Side-chain swaps in a minibinder against an antibiotic biosynthesis monooxygenase

The starting design is a 63-residue minibinder that lays two helices against a helical stretch of its target, with its tail beside a target strand. The target is an antibiotic biosynthesis monooxygenase from Actinomycetota. Nothing here is measured: every structure and outcome is a computer prediction.

Target sequence: MATSLYARIHARPGHEQAVANLLATLAPAVQSEPGNLAFEPWRETDSAGTFFVYEVYADDEAFAAHLAAPHCEEFNTALAEHVTGGKSELTTLDALLETA

Starting design: MMSEEEEREERRRRERALRRLFERVLRKLLRMKKSSSDPEEREKLRRMIRKVAKMMAFYLFSN

Predicted structure:
């Protein structure tokens, strides 16, 4: 039902602030999506170039709308030159505790 | 032989093009579902949207 995931983002050396700025711009836009239930960016305390984002969308359609949103296109285009591998890495999650 | 910079730029161009293609497909499917009142058509569109979104996430955002 809900789509849960986390993103890992590995800034290139010297690009840490650029990535942080891009995430700061993206967050309110994603949080304004009707189907977004959570968008929580974090930076690792002991690794300034490592970012983590926990995300929850109401359903598959909400996640699809997120992927197709103009603010996501803008973010991913701008992000590419600042990160190792040229993109964020998404990992989907299954709830560990569910009601039957 | 392309330089490292040229190879990186070409890869970025291909990735942008592919991302835009997935975005267009998703937007069209979402629009079609929003406009449909046929339950069977809506369910087929829901399944297609799920599949395309999973492909996009896998291809563009995983290693």
């Amino acid at each position: 039902m809900a789509t849960s995931l986390y993103a890992r983002i590995h800034a290139r050396p010297g690009h840490e602030q650029a990535v942080a700025n891009l995430l700061a711009t993206l967050a309110p836009a994603v949080q304004s999506e009707p189907g977004n239930l959570a968008f929580e960016p974090w930076r690792e305390t002991d690794s300034a170039g490592t970012f983590f984002v926990y995300e929850v969308y109401a359903d598959d359609e909400a996640f699809a709308a997120h992927l197709a949103a103009p603010h996501c296109e803008e973010f991913n285009t701008a992000l590419a030159e600042h990160v190792t591998g040229g993109k964020s890495e998404l990992t989907t999650l299954d709830a560990l505790l569910e009601t039957a | 032989m392309m330089s490292e910079e040229e190879e990186r730029e070409e890869r970025r161009r291909r990735e942008r093009a592919l991302r835009r293609l997935f975005e267009r497909v998703l937007r069209k499917l979402l629009r079609m579902k929003k406009s449909s009142s046929d339950p069977e058509e809506r369910e087929k569109l829901r399944r297609m949207i799920r599949k395309v979104a999973k492909m996009m996430a896998f291809y563009l955002f995983s290693n």

The binder's first helix runs past target Glu61, Ala64, Ala65, Ala68 and Glu73, while its second reaches from target Asp60 across Leu67 to Leu90. Each mutant carries one swap in the binder and is compared with the parent sequence, meaning the best design so far. A swap is carried forward only if it improves on that parent.

Q: Which way does predicted affinity move with serine 62 to asparagine?

A: It stays about level. In the binder's tail, Ser62 makes a backbone hydrogen bond to target Lys87. Asn62 instead rests on target Leu90 and bonds to its backbone, while binder Phe61 loses its own backbone bond there. The gains and losses may cancel.

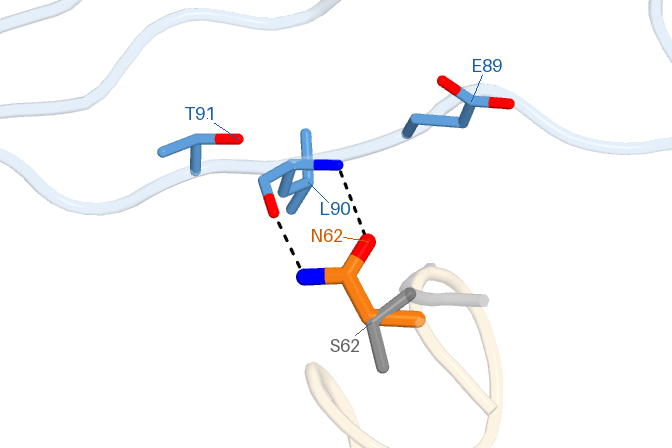
Serine 62 to asparagine, with the old side chain gray, the new one orange and target Glu89, Leu90 and Thr91 blue. The close-ups each come from a single predicted structure, whose polar contacts are dashed; only those that persist from model to model count as bonds in the text.

Q: If the parent sequence takes on methionine 56 to glutamate, where is binding expected to go?

A: Downward. Met56, on the binder's second helix, lies against target Leu67, and the mutant cannot be placed reliably on the target. A charged carboxylate is probably a poor partner for that leucine.

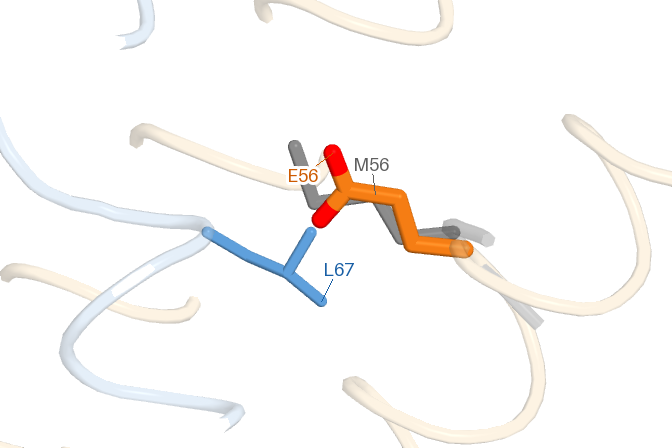
Methionine 56 to glutamate, beside target Leu67.

Q: True or false: arginine 27 to tryptophan costs the design some predicted binding.

A: True, and the loss is large. Arg27, on the binder's first helix, donates a hydrogen bond to the backbone of target Ala68. With tryptophan, no dependable arrangement emerges, suggesting that a rigid ring cannot stand in for the flexible, charged arginine.

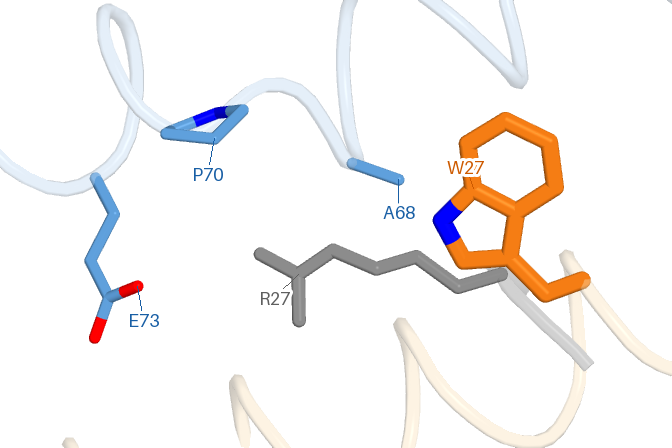
Arginine 27 to tryptophan, with target Ala68, Pro70 and Glu73.

Q: Is the leucine 30 to asparagine mutant predicted to bind less well than the parent sequence?

A: Yes, far less well. Leu30, on the binder's first helix, sits against target Glu61 and Ala65, whereas the mutant's placement is uncertain. Asparagine is polar and less suited to helices, so it may undermine both the packing and the helix.

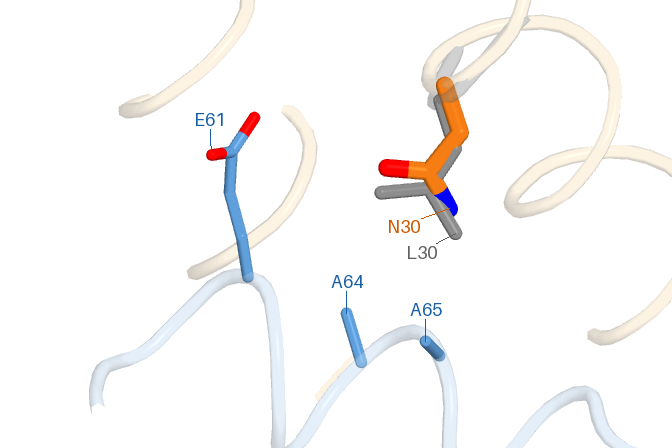
Leucine 30 to asparagine, overlaid on the earlier design's pose, with target Glu61, Ala64 and Ala65.

Q: Does glutamate 23 to asparagine give better predicted affinity than the parent sequence has?

A: No, about equal. Glu23, on the binder's first helix, presses against target Glu73, bringing negative charges together. Asn23 removes that repulsion but only grazes target Leu67, Ala68 and Glu73, so lost packing may offset the relief.

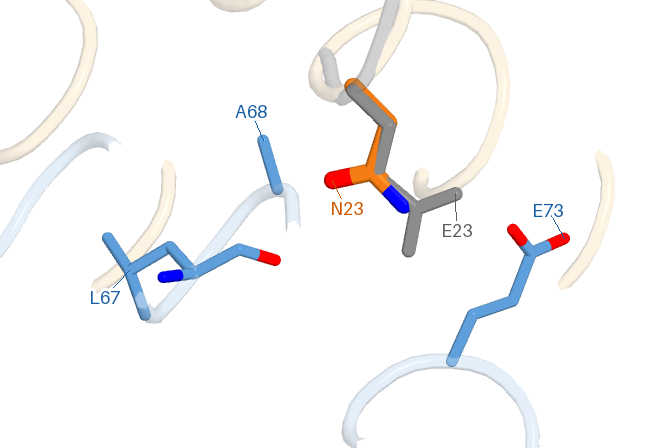
Glutamate 23 to asparagine, near target Leu67, Ala68 and Glu73.

Q: Does lysine 33 to arginine leave modelled binding unchanged?

A: Yes, essentially. From the binder's first helix, either side chain lies along target Glu61 and forms a salt bridge with it. A new bridge between binder Arg46 and target Asp60 brings no evident benefit.

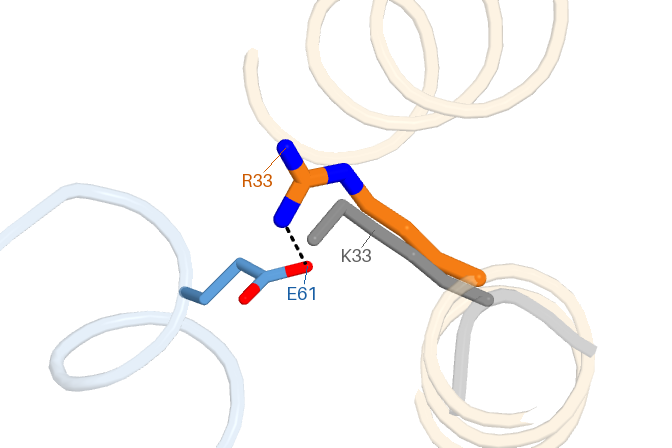
Lysine 33 to arginine, beside target Glu61.

Q: In which direction does arginine 20 to histidine move computed affinity?

A: Neither way, to speak of. Arg20, on the binder's first helix, forms a salt bridge with target Glu73, while His20 simply leans on that residue. This particular bridge appears dispensable.

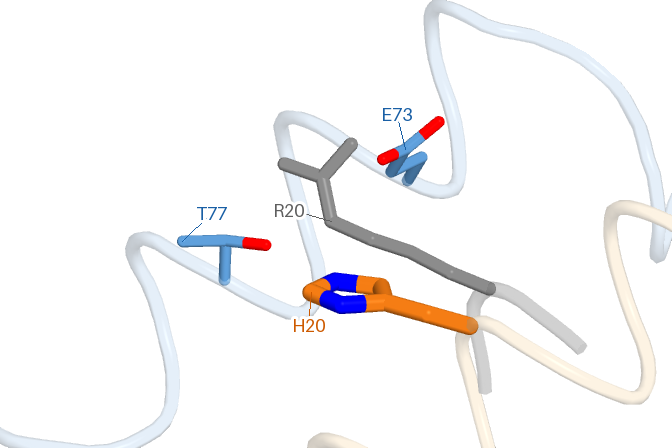
Arginine 20 to histidine, with target Glu73 and Thr77.

Q: Suppose the parent sequence acquires alanine 57 to leucine. Which way does predicted binding move?

A: Sharply upward. Ala57, on the binder's second helix, scarcely reaches target Phe63. Leu57 nestles against both Phe63 and Leu90 of the target, and burying this hydrophobic patch probably outweighs the lost contact between binder Ala53 and target Ala64. Leu57 joins the parent sequence.

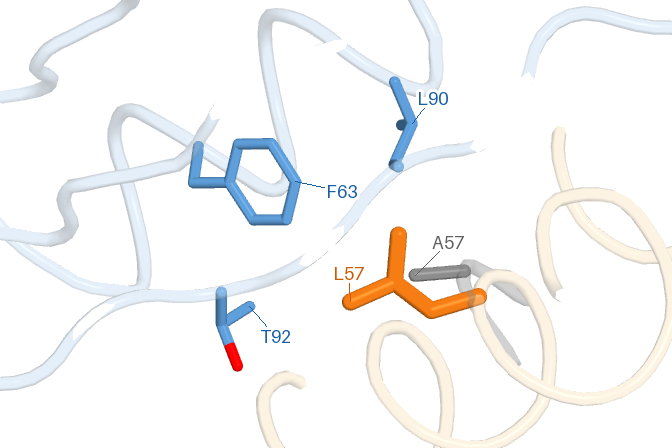
Alanine 57 to leucine, with target Phe63, Leu90 and Thr92.

Q: True or false: glutamate 23 to leucine weakens predicted binding.

A: False; it gains. Binder Glu23 lies against target Ala68 and the like-charged Glu73. Leu23 keeps the Glu73 contact without the charge, and binder Phe61 picks up target Leu67, although binder Arg20 loses its salt bridge. Since asparagine made little difference in the earlier parent, the gain probably requires nonpolar packing beyond mere charge removal. Leu23 is carried forward.

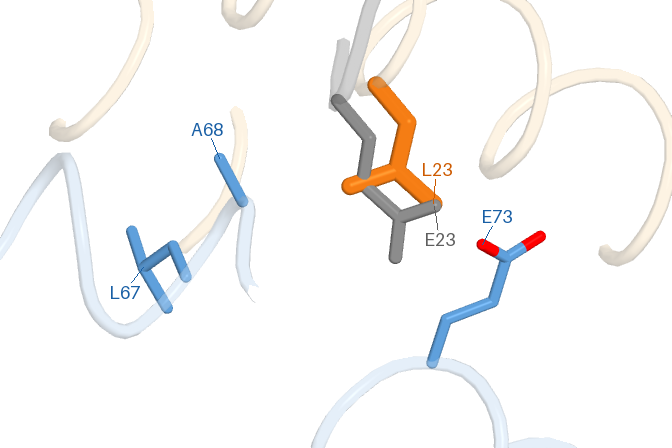
Glutamate 23 to leucine, near target Leu67, Ala68 and Glu73.

Q: Is the arginine 27 to tyrosine mutant expected to bind less well than the parent sequence?

A: Yes, much less well. In this parent, binder Arg27 touches target Ala68, bonds to its backbone and forms a salt bridge with target Glu73. Tyr27 preserves the Ala68 interactions but not the bridge, which points to a role for the positive charge. Binder Leu26 also slips off target Leu67.

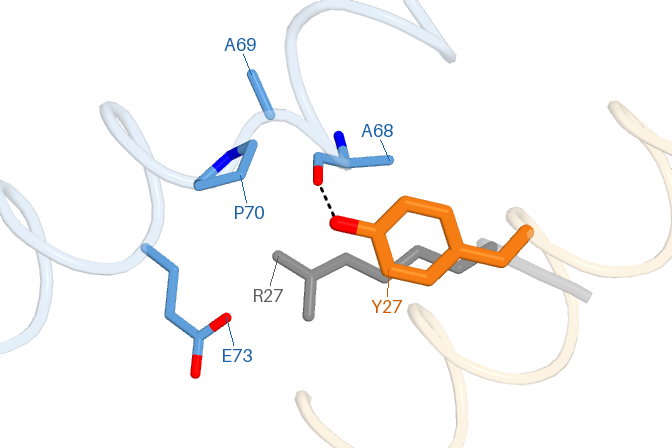
Arginine 27 to tyrosine, with target Ala68, Ala69, Pro70 and Glu73.

Q: Does serine 62 to tyrosine improve computed affinity?

A: No, it is far poorer. Binder Tyr62 merely brushes target Lys87, where Ser62 makes a backbone hydrogen bond. Binder Phe61 loses target Leu67 and its backbone bond to Leu90, and binder Arg46 loses its bridge to target Asp60. Asparagine gave up that Leu90 bond harmlessly but supplied a replacement; the bulky tyrosine seems to unsettle the tail without compensation.

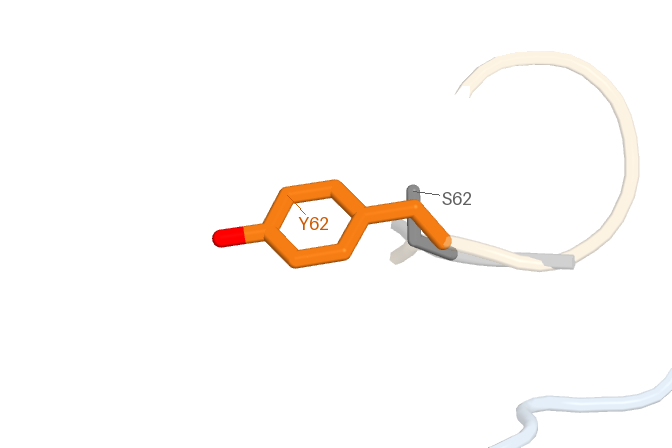
Serine 62 to tyrosine, with no target residue near enough to be drawn.

Q: Does predicted binding stay the same with arginine 50 to valine?

A: No, it goes up. Arg50, on the binder's second helix, forms a salt bridge with target Asp60. Val50 rests against Asp60 instead, binder Ala53 regains target Ala64, and binder Arg46 also loses its Asp60 bridge. A smaller side chain may let the helix settle closer, though the contacts do not fully explain the gain. Val50 enters the parent sequence.

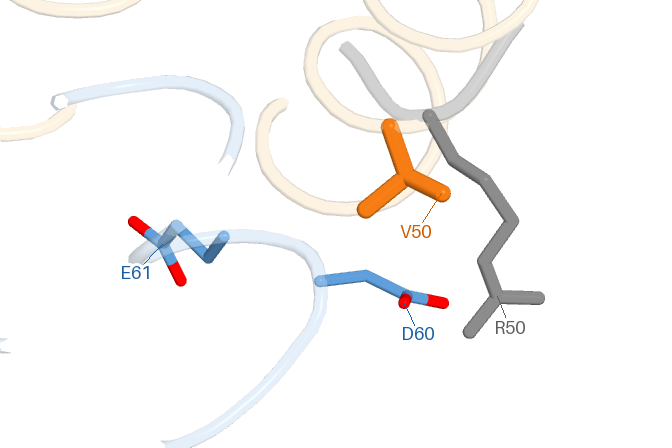
Arginine 50 to valine, beside target Asp60 and Glu61.

Q: Where does modelled affinity go with phenylalanine 61 to valine?

A: Steeply downward. At the end of the binder's second helix, Phe61 spans target Leu67, Asn76 and Leu90, and its backbone bonds to that of Leu90. Val61 retains only the packing against Leu90, apparently being too short to cover the site.

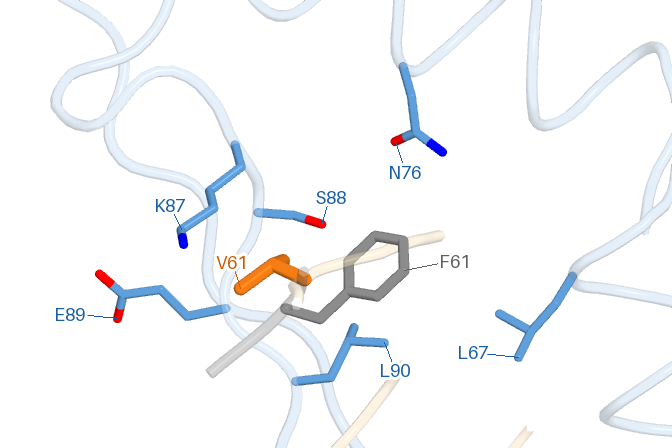
Phenylalanine 61 to valine, with target residues including Leu67, Asn76 and Leu90.

Q: If asparagine 63 to aspartate is made in the parent sequence, which way is binding expected to shift?

A: Probably nowhere. Asn63, the binder's last residue, touches target Glu89, while Asp63 finds no lasting contact. Like charges may keep them apart, but the contact seems to matter little.

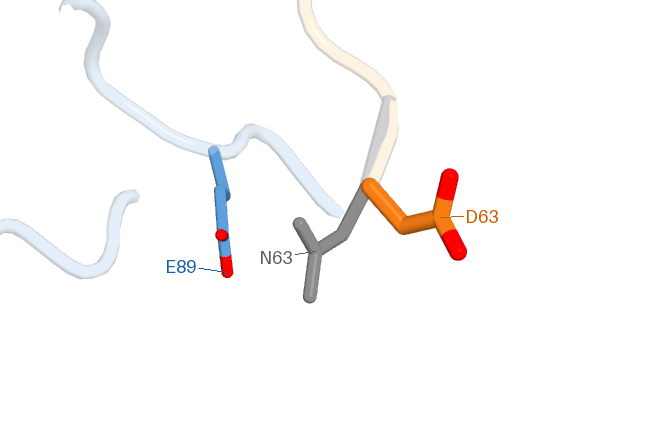
Asparagine 63 to aspartate, near target Glu89.

Q: True or false: phenylalanine 61 to methionine lowers predicted binding.

A: True, binding is lost. Binder Met61 still meets target Leu90 but gives up the backbone bond and the contacts with target Leu67 and Asn76. The drop is smaller than with valine, perhaps because a longer side chain replaces more of the ring's bulk.

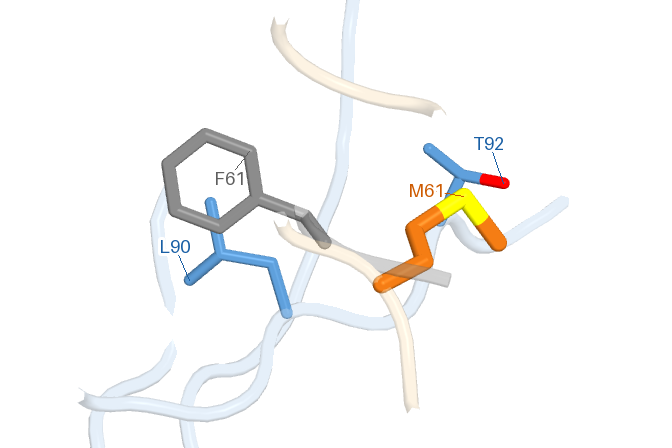
Phenylalanine 61 to methionine, with the old binder overlaid on the new pose beside target Leu90 and Thr92.

Q: Is the asparagine 63 to glutamine mutant computed to bind less well than the parent sequence?

A: No, about as well. Either amide at the binder's tip rests against target Glu89, and the extra length appears to add nothing.

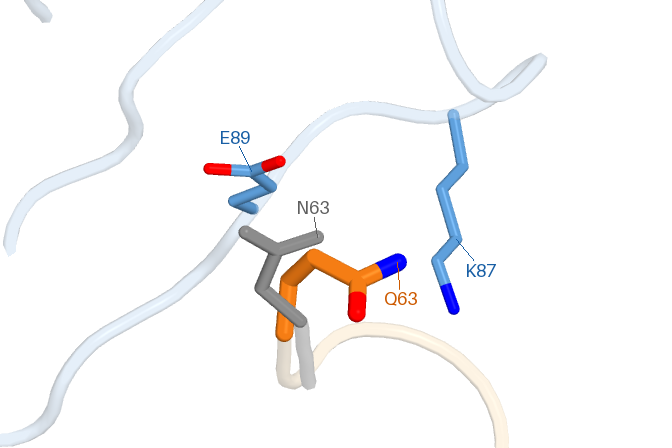
Asparagine 63 to glutamine, with target Lys87 and Glu89.

Q: Does arginine 27 to phenylalanine raise predicted affinity above that of the parent sequence?

A: No, it falls a long way, and the mutant has no trustworthy position on the target. A phenyl ring can supply neither binder Arg27's hydrogen bond to target Ala68 nor its salt bridge with target Glu73, which plausibly accounts for the fall.

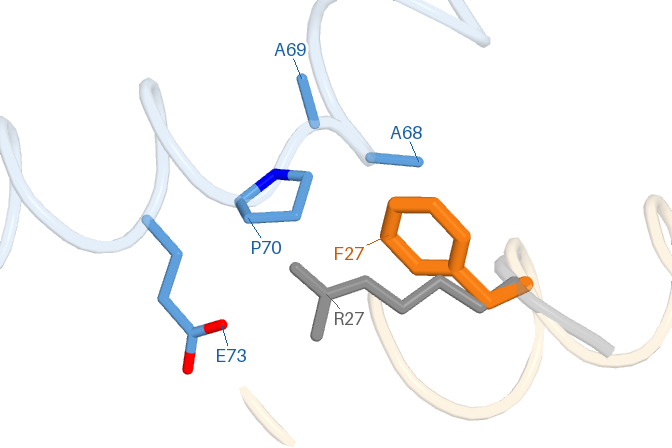
Arginine 27 to phenylalanine, overlaid on the earlier design's pose, with target Ala68, Ala69, Pro70 and Glu73.

Q: Does asparagine 63 to arginine leave expected binding as it is?

A: Yes, roughly. Binder Arg63 only skims target Glu89, which Asn63 lies against. Despite the opposite charges, no salt bridge forms, perhaps because the chain end is mobile.

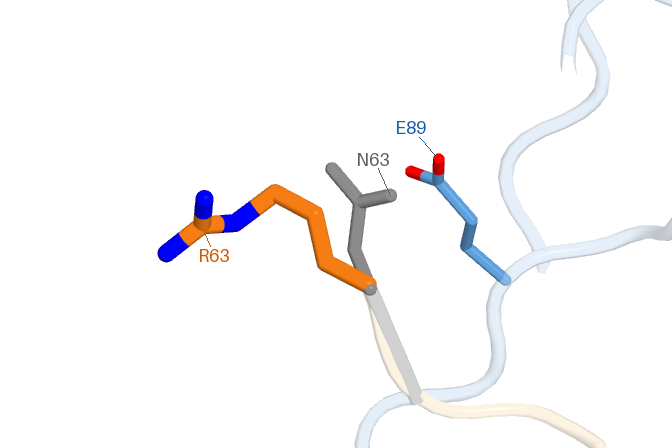
Asparagine 63 to arginine, near target Glu89.

Q: Which direction does predicted affinity take with leucine 57 to tryptophan?

A: Far downward. Binder Trp57 keeps leucine's contacts with target Phe63 and Leu90 and adds target Leu5, Thr91 and Thr92. However, binder Phe61 loses target Asn76 and its backbone bond to Leu90, and binder Leu26 leaves target Leu67. Despite new contacts elsewhere, the large ring seems to push its neighbours out of place.

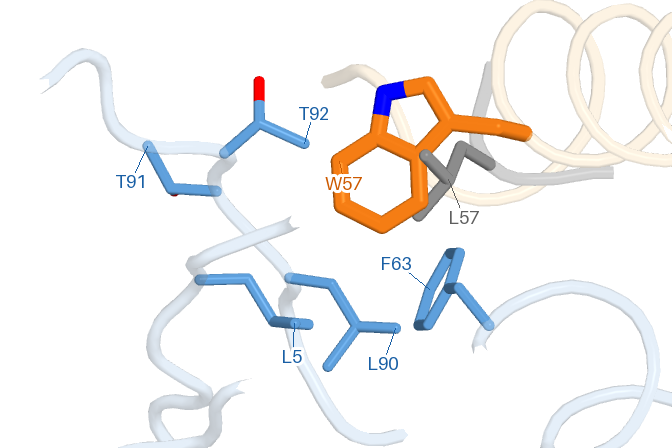
Leucine 57 to tryptophan, with target Leu5, Phe63, Leu90, Thr91 and Thr92.

The best design overall combines alanine 57 to leucine, glutamate 23 to leucine and arginine 50 to valine. It is predicted to bind far better than the starting design, and its interface is modelled with confidence.

Final design: MMSEEEEREERRRRERALRRLFLRVLRKLLRMKKSSSDPEEREKLRRMIVKVAKMMLFYLFSN

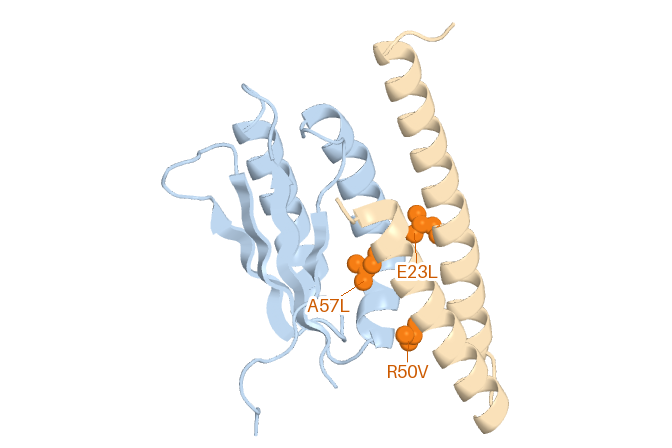
The whole final complex, with the target pale blue, the binder pale orange and the side chains that differ from the start as orange spheres.

Against this target, the predictions favor well-fitted hydrophobic side chains over target Phe63, Leu67 and Leu90. On the binder, that means methionine rather than glutamate at 56, phenylalanine rather than valine or methionine at 61, and leucine at 57, where alanine seems too small and tryptophan too large. Valine at binder position 50 is preferred to arginine, even beside the acidic target Asp60.

On the binder's first helix, they favor Arg27, which reaches the target's Ala68 backbone and Glu73, together with leucine at 23. Leucine also beats asparagine at binder position 30, although it has no steady target contact in the final design. Binder positions 20, 33 and 63 tolerate the swaps tried, and 62 accepts serine or asparagine. The choices to avoid include aromatic rings at 27, tyrosine at 62 and any added bulk that dislodges binder Phe61 from the target.